The target was a DUF7669 domain-containing protein from Deinococcus.

Target sequence: MTCRDEILSVIRRLIQDRPDGEFGLSEVIQAMRTERSPYHKGTIMSYITSFMCANAPSARYRKYNDLERVGRGRYRLREPHWLPS

Starting antibody Fv, with heavy (HC) and light (LC) chains each numbered sequentially: VH: DVQLQESGPSLVKPSQTLSLTCSVTGDSISIRYWSWIRKFPGNRLEYMGYVAYSGEPDYNPSLKSRISITRDTSKNQYYLDLNSVTTEDTATYYCANLKRNYWGQGTLVTVSA VL: DIVLTQSPATLSVTPGNSVSLSCRASQSVIKDLHWYQQKSHESPRLLIKFANQLSSGIPSRFSGSGSGTDFTLSINSVETEDFGMYFCQQAFSKPLTFGGGTKLEIK

The two are predicted to dock like this:
Amino acid sequence: MTCRDEILSVIRRLIQDRPDGEFGLSEVIQAMRTERSPYHKGTIMSYITSFMCANAPSARYRKYNDLERVGRGRYRLREPHWLPS
Amino acid sequence: DVQLQESGPSLVKPSQTLSLTCSVTGDSISIRYWSWIRKFPGNRLEYMGYVAYSGEPDYNPSLKSRISITRDTSKNQYYLDLNSVTTEDTATYYCANLKRNYWGQGTLVTVSA
Amino acid sequence: DIVLTQSPATLSVTPGNSVSLSCRASQSVIKDLHWYQQKSHESPRLLIKFANQLSSGIPSRFSGSGSGTDFTLSINSVETEDFGMYFCQQAFSKPLTFGGGTKLEIK
């Protein structure tokens, strides 16, 4: 189980009924806190804003292409077929 | 209302290609993900793969060398081709959109000499 | 692949009684676990999404619980139309996998 895995699971549940598939960084942090995630806020932020974001401002730390930044603190999941609707 | 309907041969010989069509009415295939799922004798379900609205497919690794999922947006259809079949490929095949919870009624394909 | 193990394989129940069906994952799927019903000669029907969320149009006698590796589908006061196969399905990791199913039958 990785931080990325928990983040993706939370995002899928947050956006399941959203036509645009968009979510806020703070929403994911709050949801993971509610679910008692062991990861610190800073770690979660680094994954969403950098490691998992295909169009992050710096490509140096990007490891995955899960997310797309669509505005200040706003993101979209790039592979939505994993979501029942 | 959205309807999905599988069509194709009900009998295929070993080593041949199993080819099925899913016809979709009531929705456009160009805006969604479309999947194939099969149910073996004994009630085991297997997810086979999808074709995305971009036309890009994704396949279960267990089938990757044998499977092709394609579409024709002008006909509002998508397709399954499974190469080099054996009797172990005998199953009921479903087309589906899991996100929208759309399912075809299923078609039994028997692989037999 | 994530293996989903359902138990029991067959569950006999008198209508009006309540039952619970188990699904255990070979590794954590967090809450990315869905439940389907399939009656004879029908397509699968989504009952529960994300472990515990009732799908649209599904009667409230169905409920789901669990997270991680252990999940339960509960049917309060089983009705005659509830007999059939029940499958869990994980959407956590590729490839998507289904459990082996539980057959719910009349006692």

All structures and binding effects were obtained by computation, not by experiment.

## Trial 1

LC I30F/K94L replaced an isoleucine lying against target M1, E6 and S9 and a lysine against target W82. This pair greatly worsened predicted binding relative to the reference (the best design so far, here the start). No reliable complex was obtained, so contacts could not explain the loss.

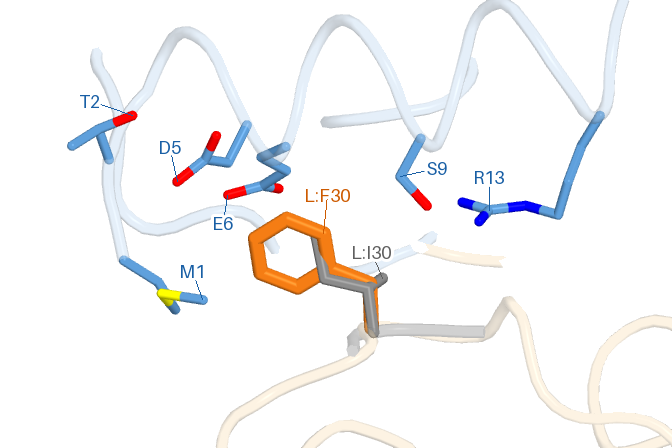
LC I30F near target M1, E6 and S9, with the old side chain gray, the new one orange and target residues blue. Dashes in these pictures mark polar contacts in a single prediction; the text follows the consensus of the predictions, so the two can differ.

## Trial 2

In LC K49H/F50Y, the lysine had hydrogen-bonded to target Q16 and paired with D17, while the phenylalanine had covered R12, R13 and Q16. Predicted affinity was far below the reference. The binding geometry was uncertain, although a mostly neutral histidine would probably forfeit the salt bridge.

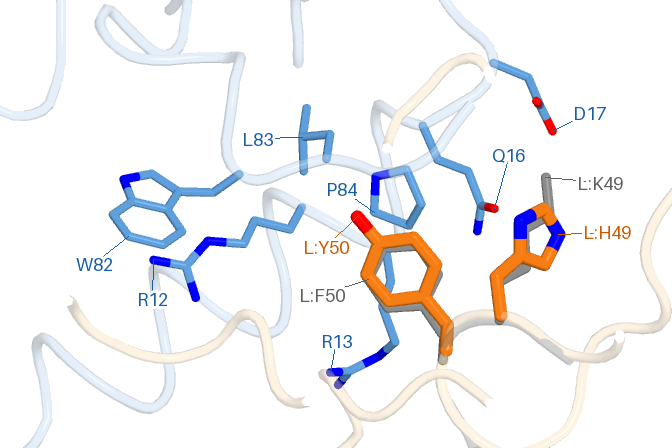
LC K49H/F50Y overlaid on the reference pose, with target R12, R13, Q16 and D17.

## Trial 3

HC Y33D with LC F92L/K94M altered residues touching target P80, M1 and D5, and W82, respectively. The replacements sharply reduced computed affinity. No dependable pose emerged; removing two aromatic rings and placing an acid near target E79 may both have contributed.

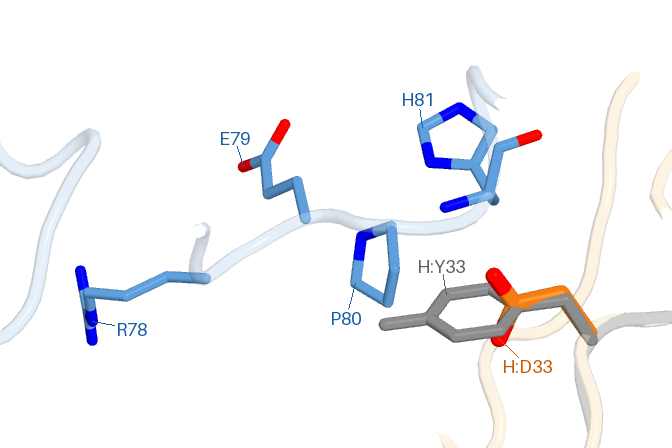
HC Y33D overlaid on the reference pose, with target E79 and P80.

## Trial 4

LC D32Q/L96Y changed an aspartate that hydrogen-bonded to target S9 and formed salt bridges with R12 and R13, and a leucine touching target W82. Modelled binding seemed far weaker than for the reference. The variant could not be placed confidently, possibly because glutamine offered the arginines no countercharge.

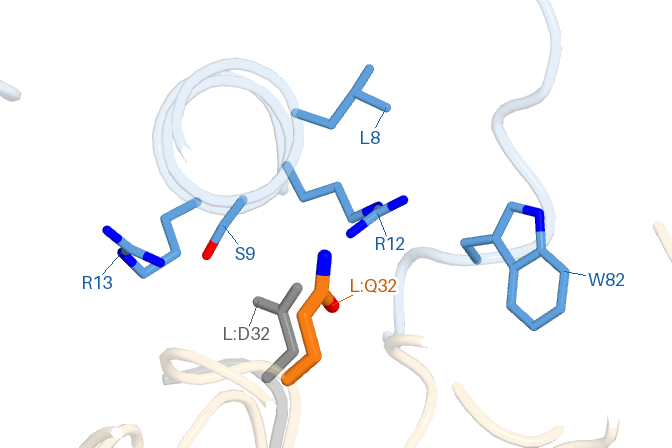
LC D32Q overlaid on the reference pose, with target S9, R12 and R13.

## Trial 5

LC H34S/F92S removed one ring contacting target P84 and another contacting M1 and D5. Together they worsened predicted binding severely. The new contacts were undetermined, but two small serines would plausibly leave gaps.

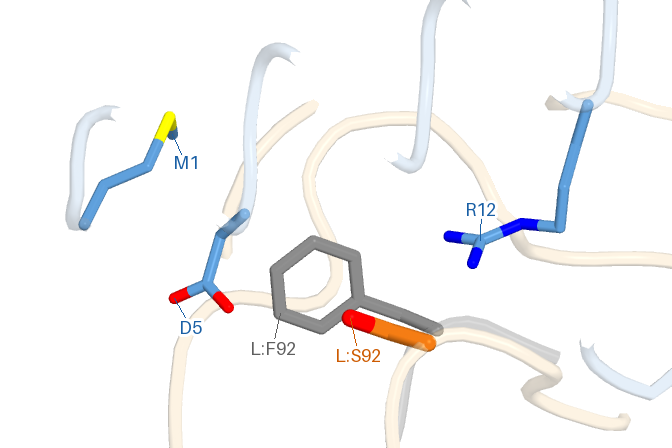
LC F92S with target M1, D5 and R12.

## Trial 6

HC K99L with LC F50L replaced a lysine hydrogen-bonded through its backbone to target S85 and the ring over target R12, R13 and Q16. Computed affinity was much lower than the reference's. No convincing complex formed; leucine at LC 50 may have lacked the flat face that suits arginine packing.

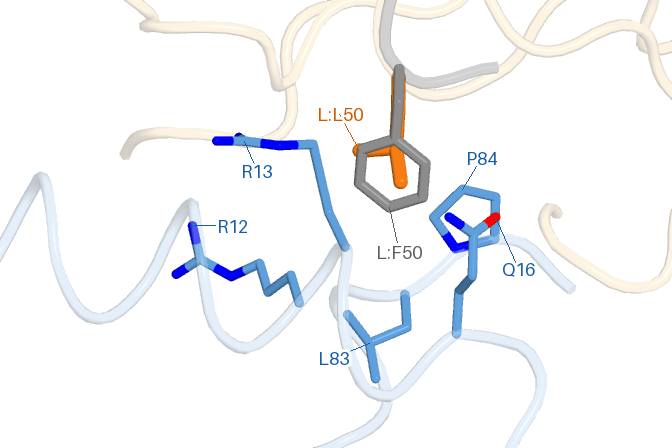
LC F50L overlaid on the reference pose, with target R12, R13 and Q16.

## Trial 7

HC Y33N with LC F92L replaced the tyrosine on target P80 and the phenylalanine on target M1 and D5. The pair enhanced predicted affinity, and this variant became the reference.

HC N33 only grazed P80, and LC L92 kept the D5 contact. LC F50 reached target L83 and the LC A91 backbone hydrogen-bonded to target R12, while LC D32 lost its salt bridge to R13. Smaller side chains may have let the binder settle differently, though neither replacement was isolated. Since trial 3 shared LC F92L, that loss more likely involved HC Y33D or LC K94M.

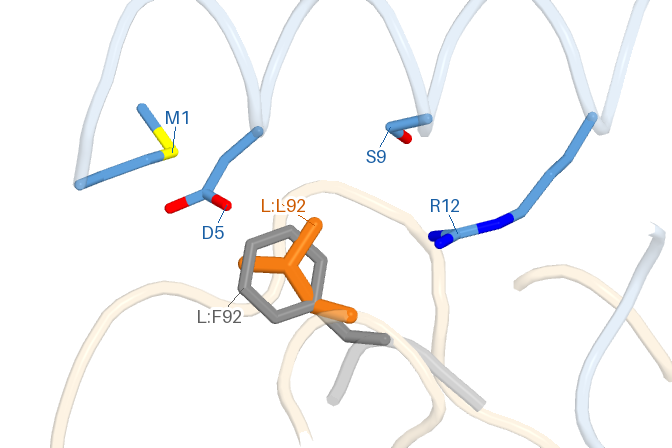
LC F92L with target M1, D5 and R12.

## Trial 8

HC D58H was combined with LC I30W/L96D. Of the old residues, only LC I30 made steady contacts, with target M1, D5, E6 and S9. Predicted binding appeared far weaker than for the reference. The pose was unresolved; tryptophan may have crowded the target helix, or aspartate may have been costly to bury.

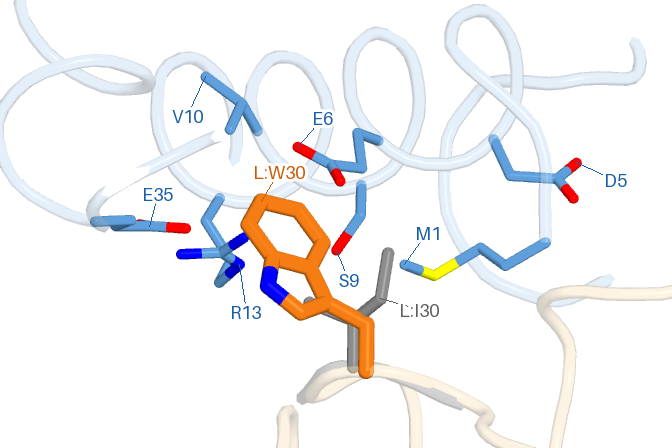
LC I30W overlaid on the reference pose, with target M1, D5, E6 and S9.

## Trial 9

LC F50W/L92Y enlarged the phenylalanine against target R12, R13, Q16 and L83 and the leucine against D5. This greatly worsened modelled binding. No trustworthy pose was found, leaving crowding as a tentative explanation.

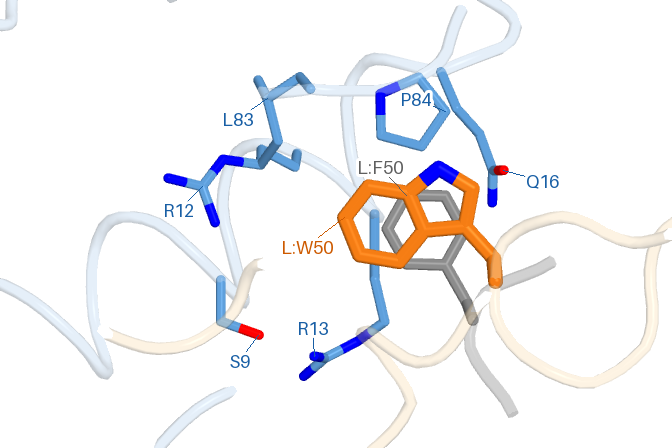
LC F50W with target R12, R13, Q16 and L83.

## Trial 10

HC N33Y with LC Q53T restored tyrosine where asparagine had grazed target P80 and replaced a glutamine hydrogen-bonded to target Q16. Predicted affinity was lower than the reference's. HC Y33 merely brushed target R78 and E79, and both LC T53 and LC K49 lacked hydrogen bonds to Q16. Threonine was probably too short to sustain that network, although the tyrosine could also have mattered.

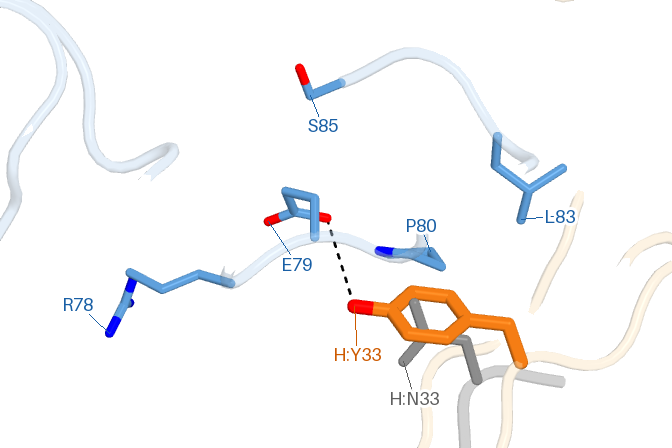
HC N33Y with target R78, E79 and P80.

## Trial 11

LC S28G/F50Y/Q53D changed a serine skimming target M1, the ring on R12, R13, Q16 and L83, and the glutamine bonded to Q16. The replacements strongly reduced expected affinity. Contacts could not be assigned. LC F50Y had also accompanied the loss in trial 2, suggesting a poorly tolerated hydroxyl, but it was not isolated in either.

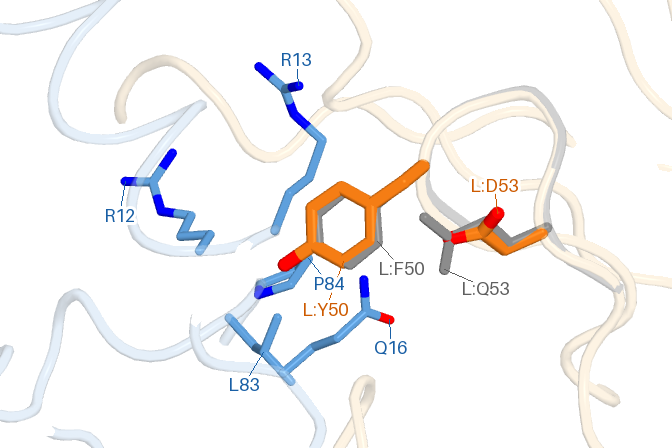
LC F50Y/Q53D overlaid on the reference pose, with target R12, R13 and Q16.

## Trial 12

HC Y50F/L98I was combined with LC L96Y. HC Y50 had rested on target P80, HC L98 had lightly touched P84 and S85, and LC L96 had no steady contact. Computed binding seemed stronger than for the reference, and all three were carried forward.

Each new side chain contacted target W82, as did LC H34, and HC F50 retained P80. HC N33 gained a hydrogen bond to the target H81 backbone, and HC K99 a salt bridge to target D17. Jointly enclosing the large, mostly nonpolar tryptophan probably helped. The tolerance of LC L96Y here pointed to LC D32Q as the likelier problem in trial 4.

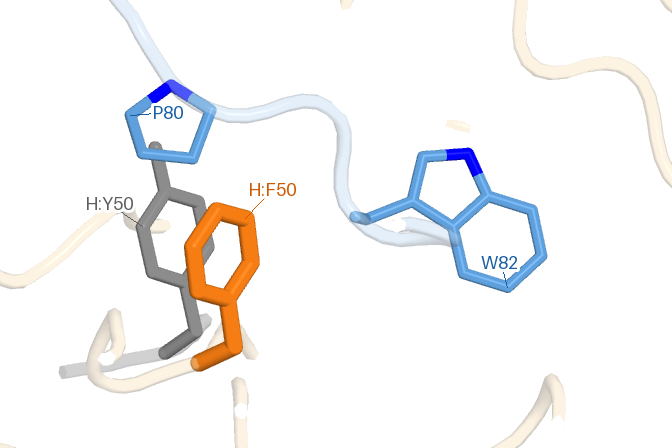
HC Y50F with target P80 and W82, the old binder overlaid on the new pose.

## Trial 13

LC I30F/F50N replaced the isoleucine on target M1, D5, E6 and S9 and the ring on R12, R13, Q16 and L83. The pair worsened predicted binding by a wide margin.

LC F30 kept the same partners, whereas LC N50 touched R13 and hydrogen-bonded to Q16 but left R12 and L83. LC D32 switched its salt bridge from R12 to R13, and LC K49 lost its bond to Q16. A small amide apparently could not match the ring's coverage, though LC I30F, also present in trial 1, may have contributed.

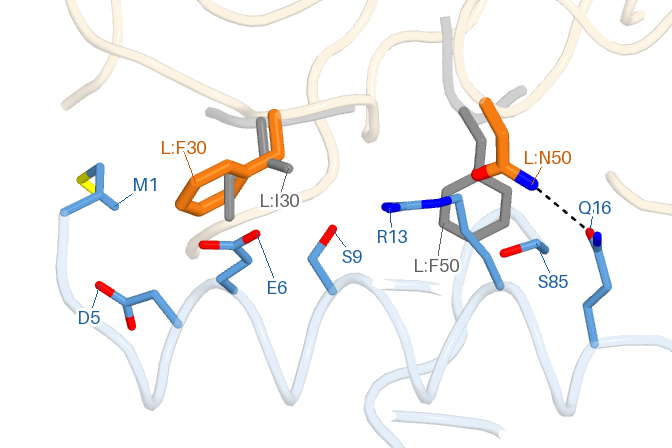
LC I30F/F50N with target M1, E6, S9, R13 and Q16.

## Trial 14

LC I30G/D32L/Q53E altered the isoleucine on the target's N-terminal residues, the aspartate bonded to S9 and R12, and the glutamine bonded to Q16. Modelled affinity fell far below the reference. No reliable pose resulted, plausibly because glycine supplied little packing and leucine no polar partner.

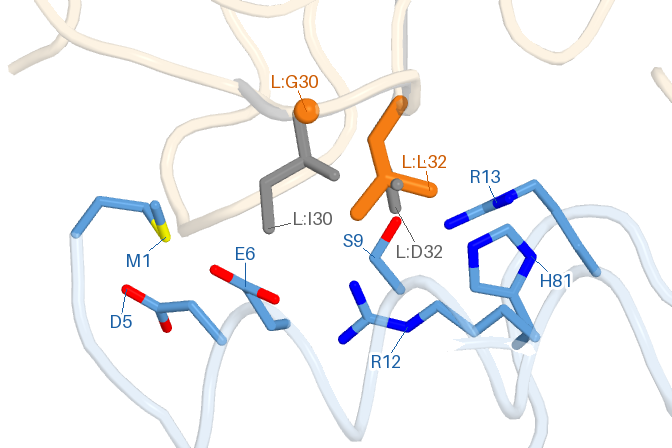
LC I30G/D32L overlaid on the reference pose, with target M1, E6, S9 and R12.

## Trial 15

HC I31Q/Y53I was combined with LC K31W. HC I31 had grazed target S85, HC Y53 had no steady partner, and LC K31 had lain against target R13. The replacements greatly reduced predicted affinity.

HC Q31 made no steady contact, and HC I53 brushed S85. LC W31 spread across target V10, R13 and E35, while LC I30 lost packing against D5 and S9, and LC D32 against S9. The bulky indole may have lifted its neighbors off the helix.

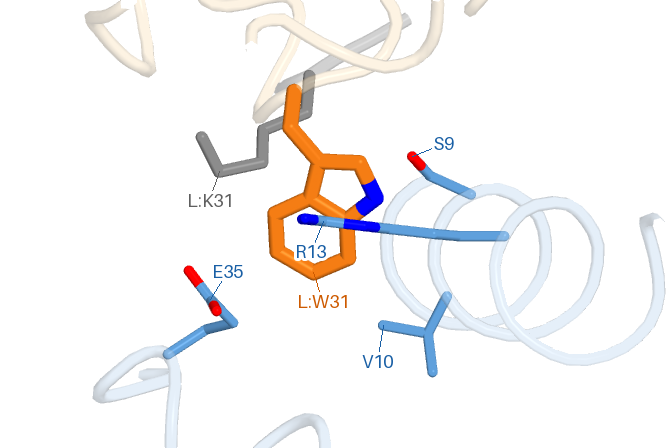
LC K31W with target V10, R13 and E35.

## Trial 16

LC D32K/F50E/Q89W changed the aspartate bonded to target S9 and R12, the ring on R12, R13, Q16 and L83, and a glutamine just reaching W82. Computed binding seemed far weaker than for the reference. The complex was poorly defined, but lysine would probably repel the target arginines.

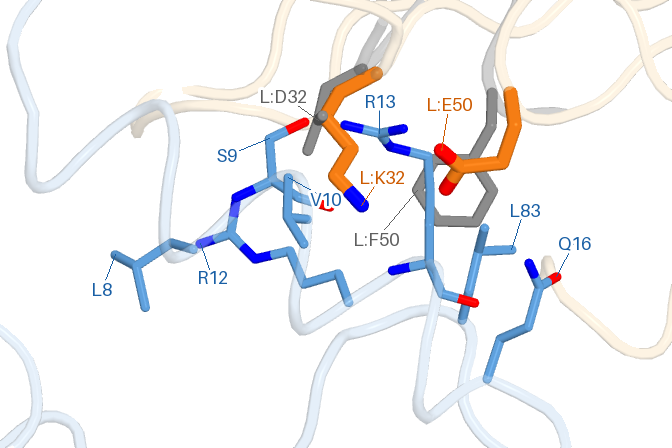
LC D32K/F50E overlaid on the reference pose, with target S9, R12, R13 and Q16.

## Trial 17

HC F50V with LC K31L replaced a phenylalanine touching target P80 and W82 and the lysine against target R13. The pair improved predicted binding and was retained.

HC V50 kept P80 but not W82, which LC L46 now contacted. LC L31 stayed against R13, and LC I30 lost target D5. Leucine may have preserved packing while removing charge repulsion, and valine may have let W82 settle toward the LC; the two effects were not separated.

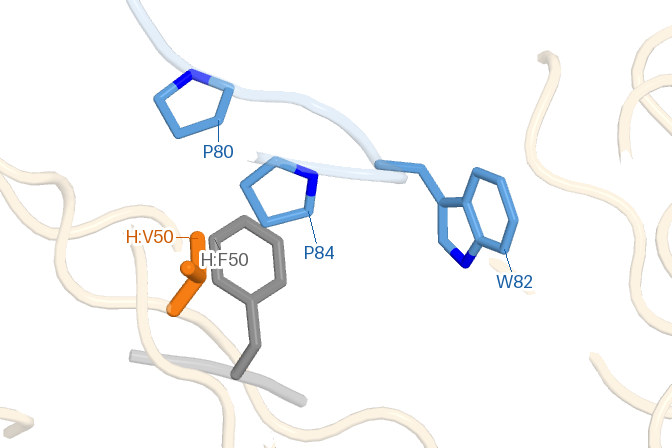
HC F50V with target P80, W82 and P84.

## Final design and target preferences

The trial 17 variant was the best overall, with far stronger predicted binding than the start. It carried HC Y33N/Y50V/L98I and LC K31L/F92L/L96Y.

Final sequence: VH: DVQLQESGPSLVKPSQTLSLTCSVTGDSISIRNWSWIRKFPGNRLEYMGVVAYSGEPDYNPSLKSRISITRDTSKNQYYLDLNSVTTEDTATYYCANIKRNYWGQGTLVTVSA VL: DIVLTQSPATLSVTPGNSVSLSCRASQSVILDLHWYQQKSHESPRLLIKFANQLSSGIPSRFSGSGSGTDFTLSINSVETEDFGMYFCQQALSKPYTFGGGTKLEIK

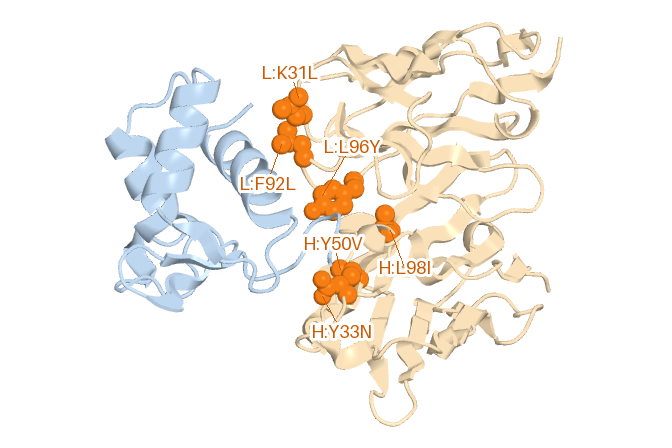
The final complex, with the target pale blue, the binder pale orange and side chains differing from the start as orange spheres.

Along the target's N-terminal helix, the predictions favored aliphatic side chains at LC 30, 31 and 92, an acid at LC 32 for S9 and R12, and phenylalanine at LC 50 across R12, R13 and Q16. Long polar side chains at LC 49 and 53 suited target Q16, and HC K99 supplied a countercharge for D17.

At the target's C-terminal loop, they favored enclosing W82 with HC I98 and LC H34, L46, Q89, A91 and Y96, alongside compact residues at HC 50, against P80, and HC 33, against P84 and S85.

The predictions disfavored variants that removed the LC 32 acid, replaced LC F50, put large aromatics at LC 30 or 31, or disrupted the hydrogen bonds to target Q16. Because every trial combined replacements, these preferences for individual positions remained inferences.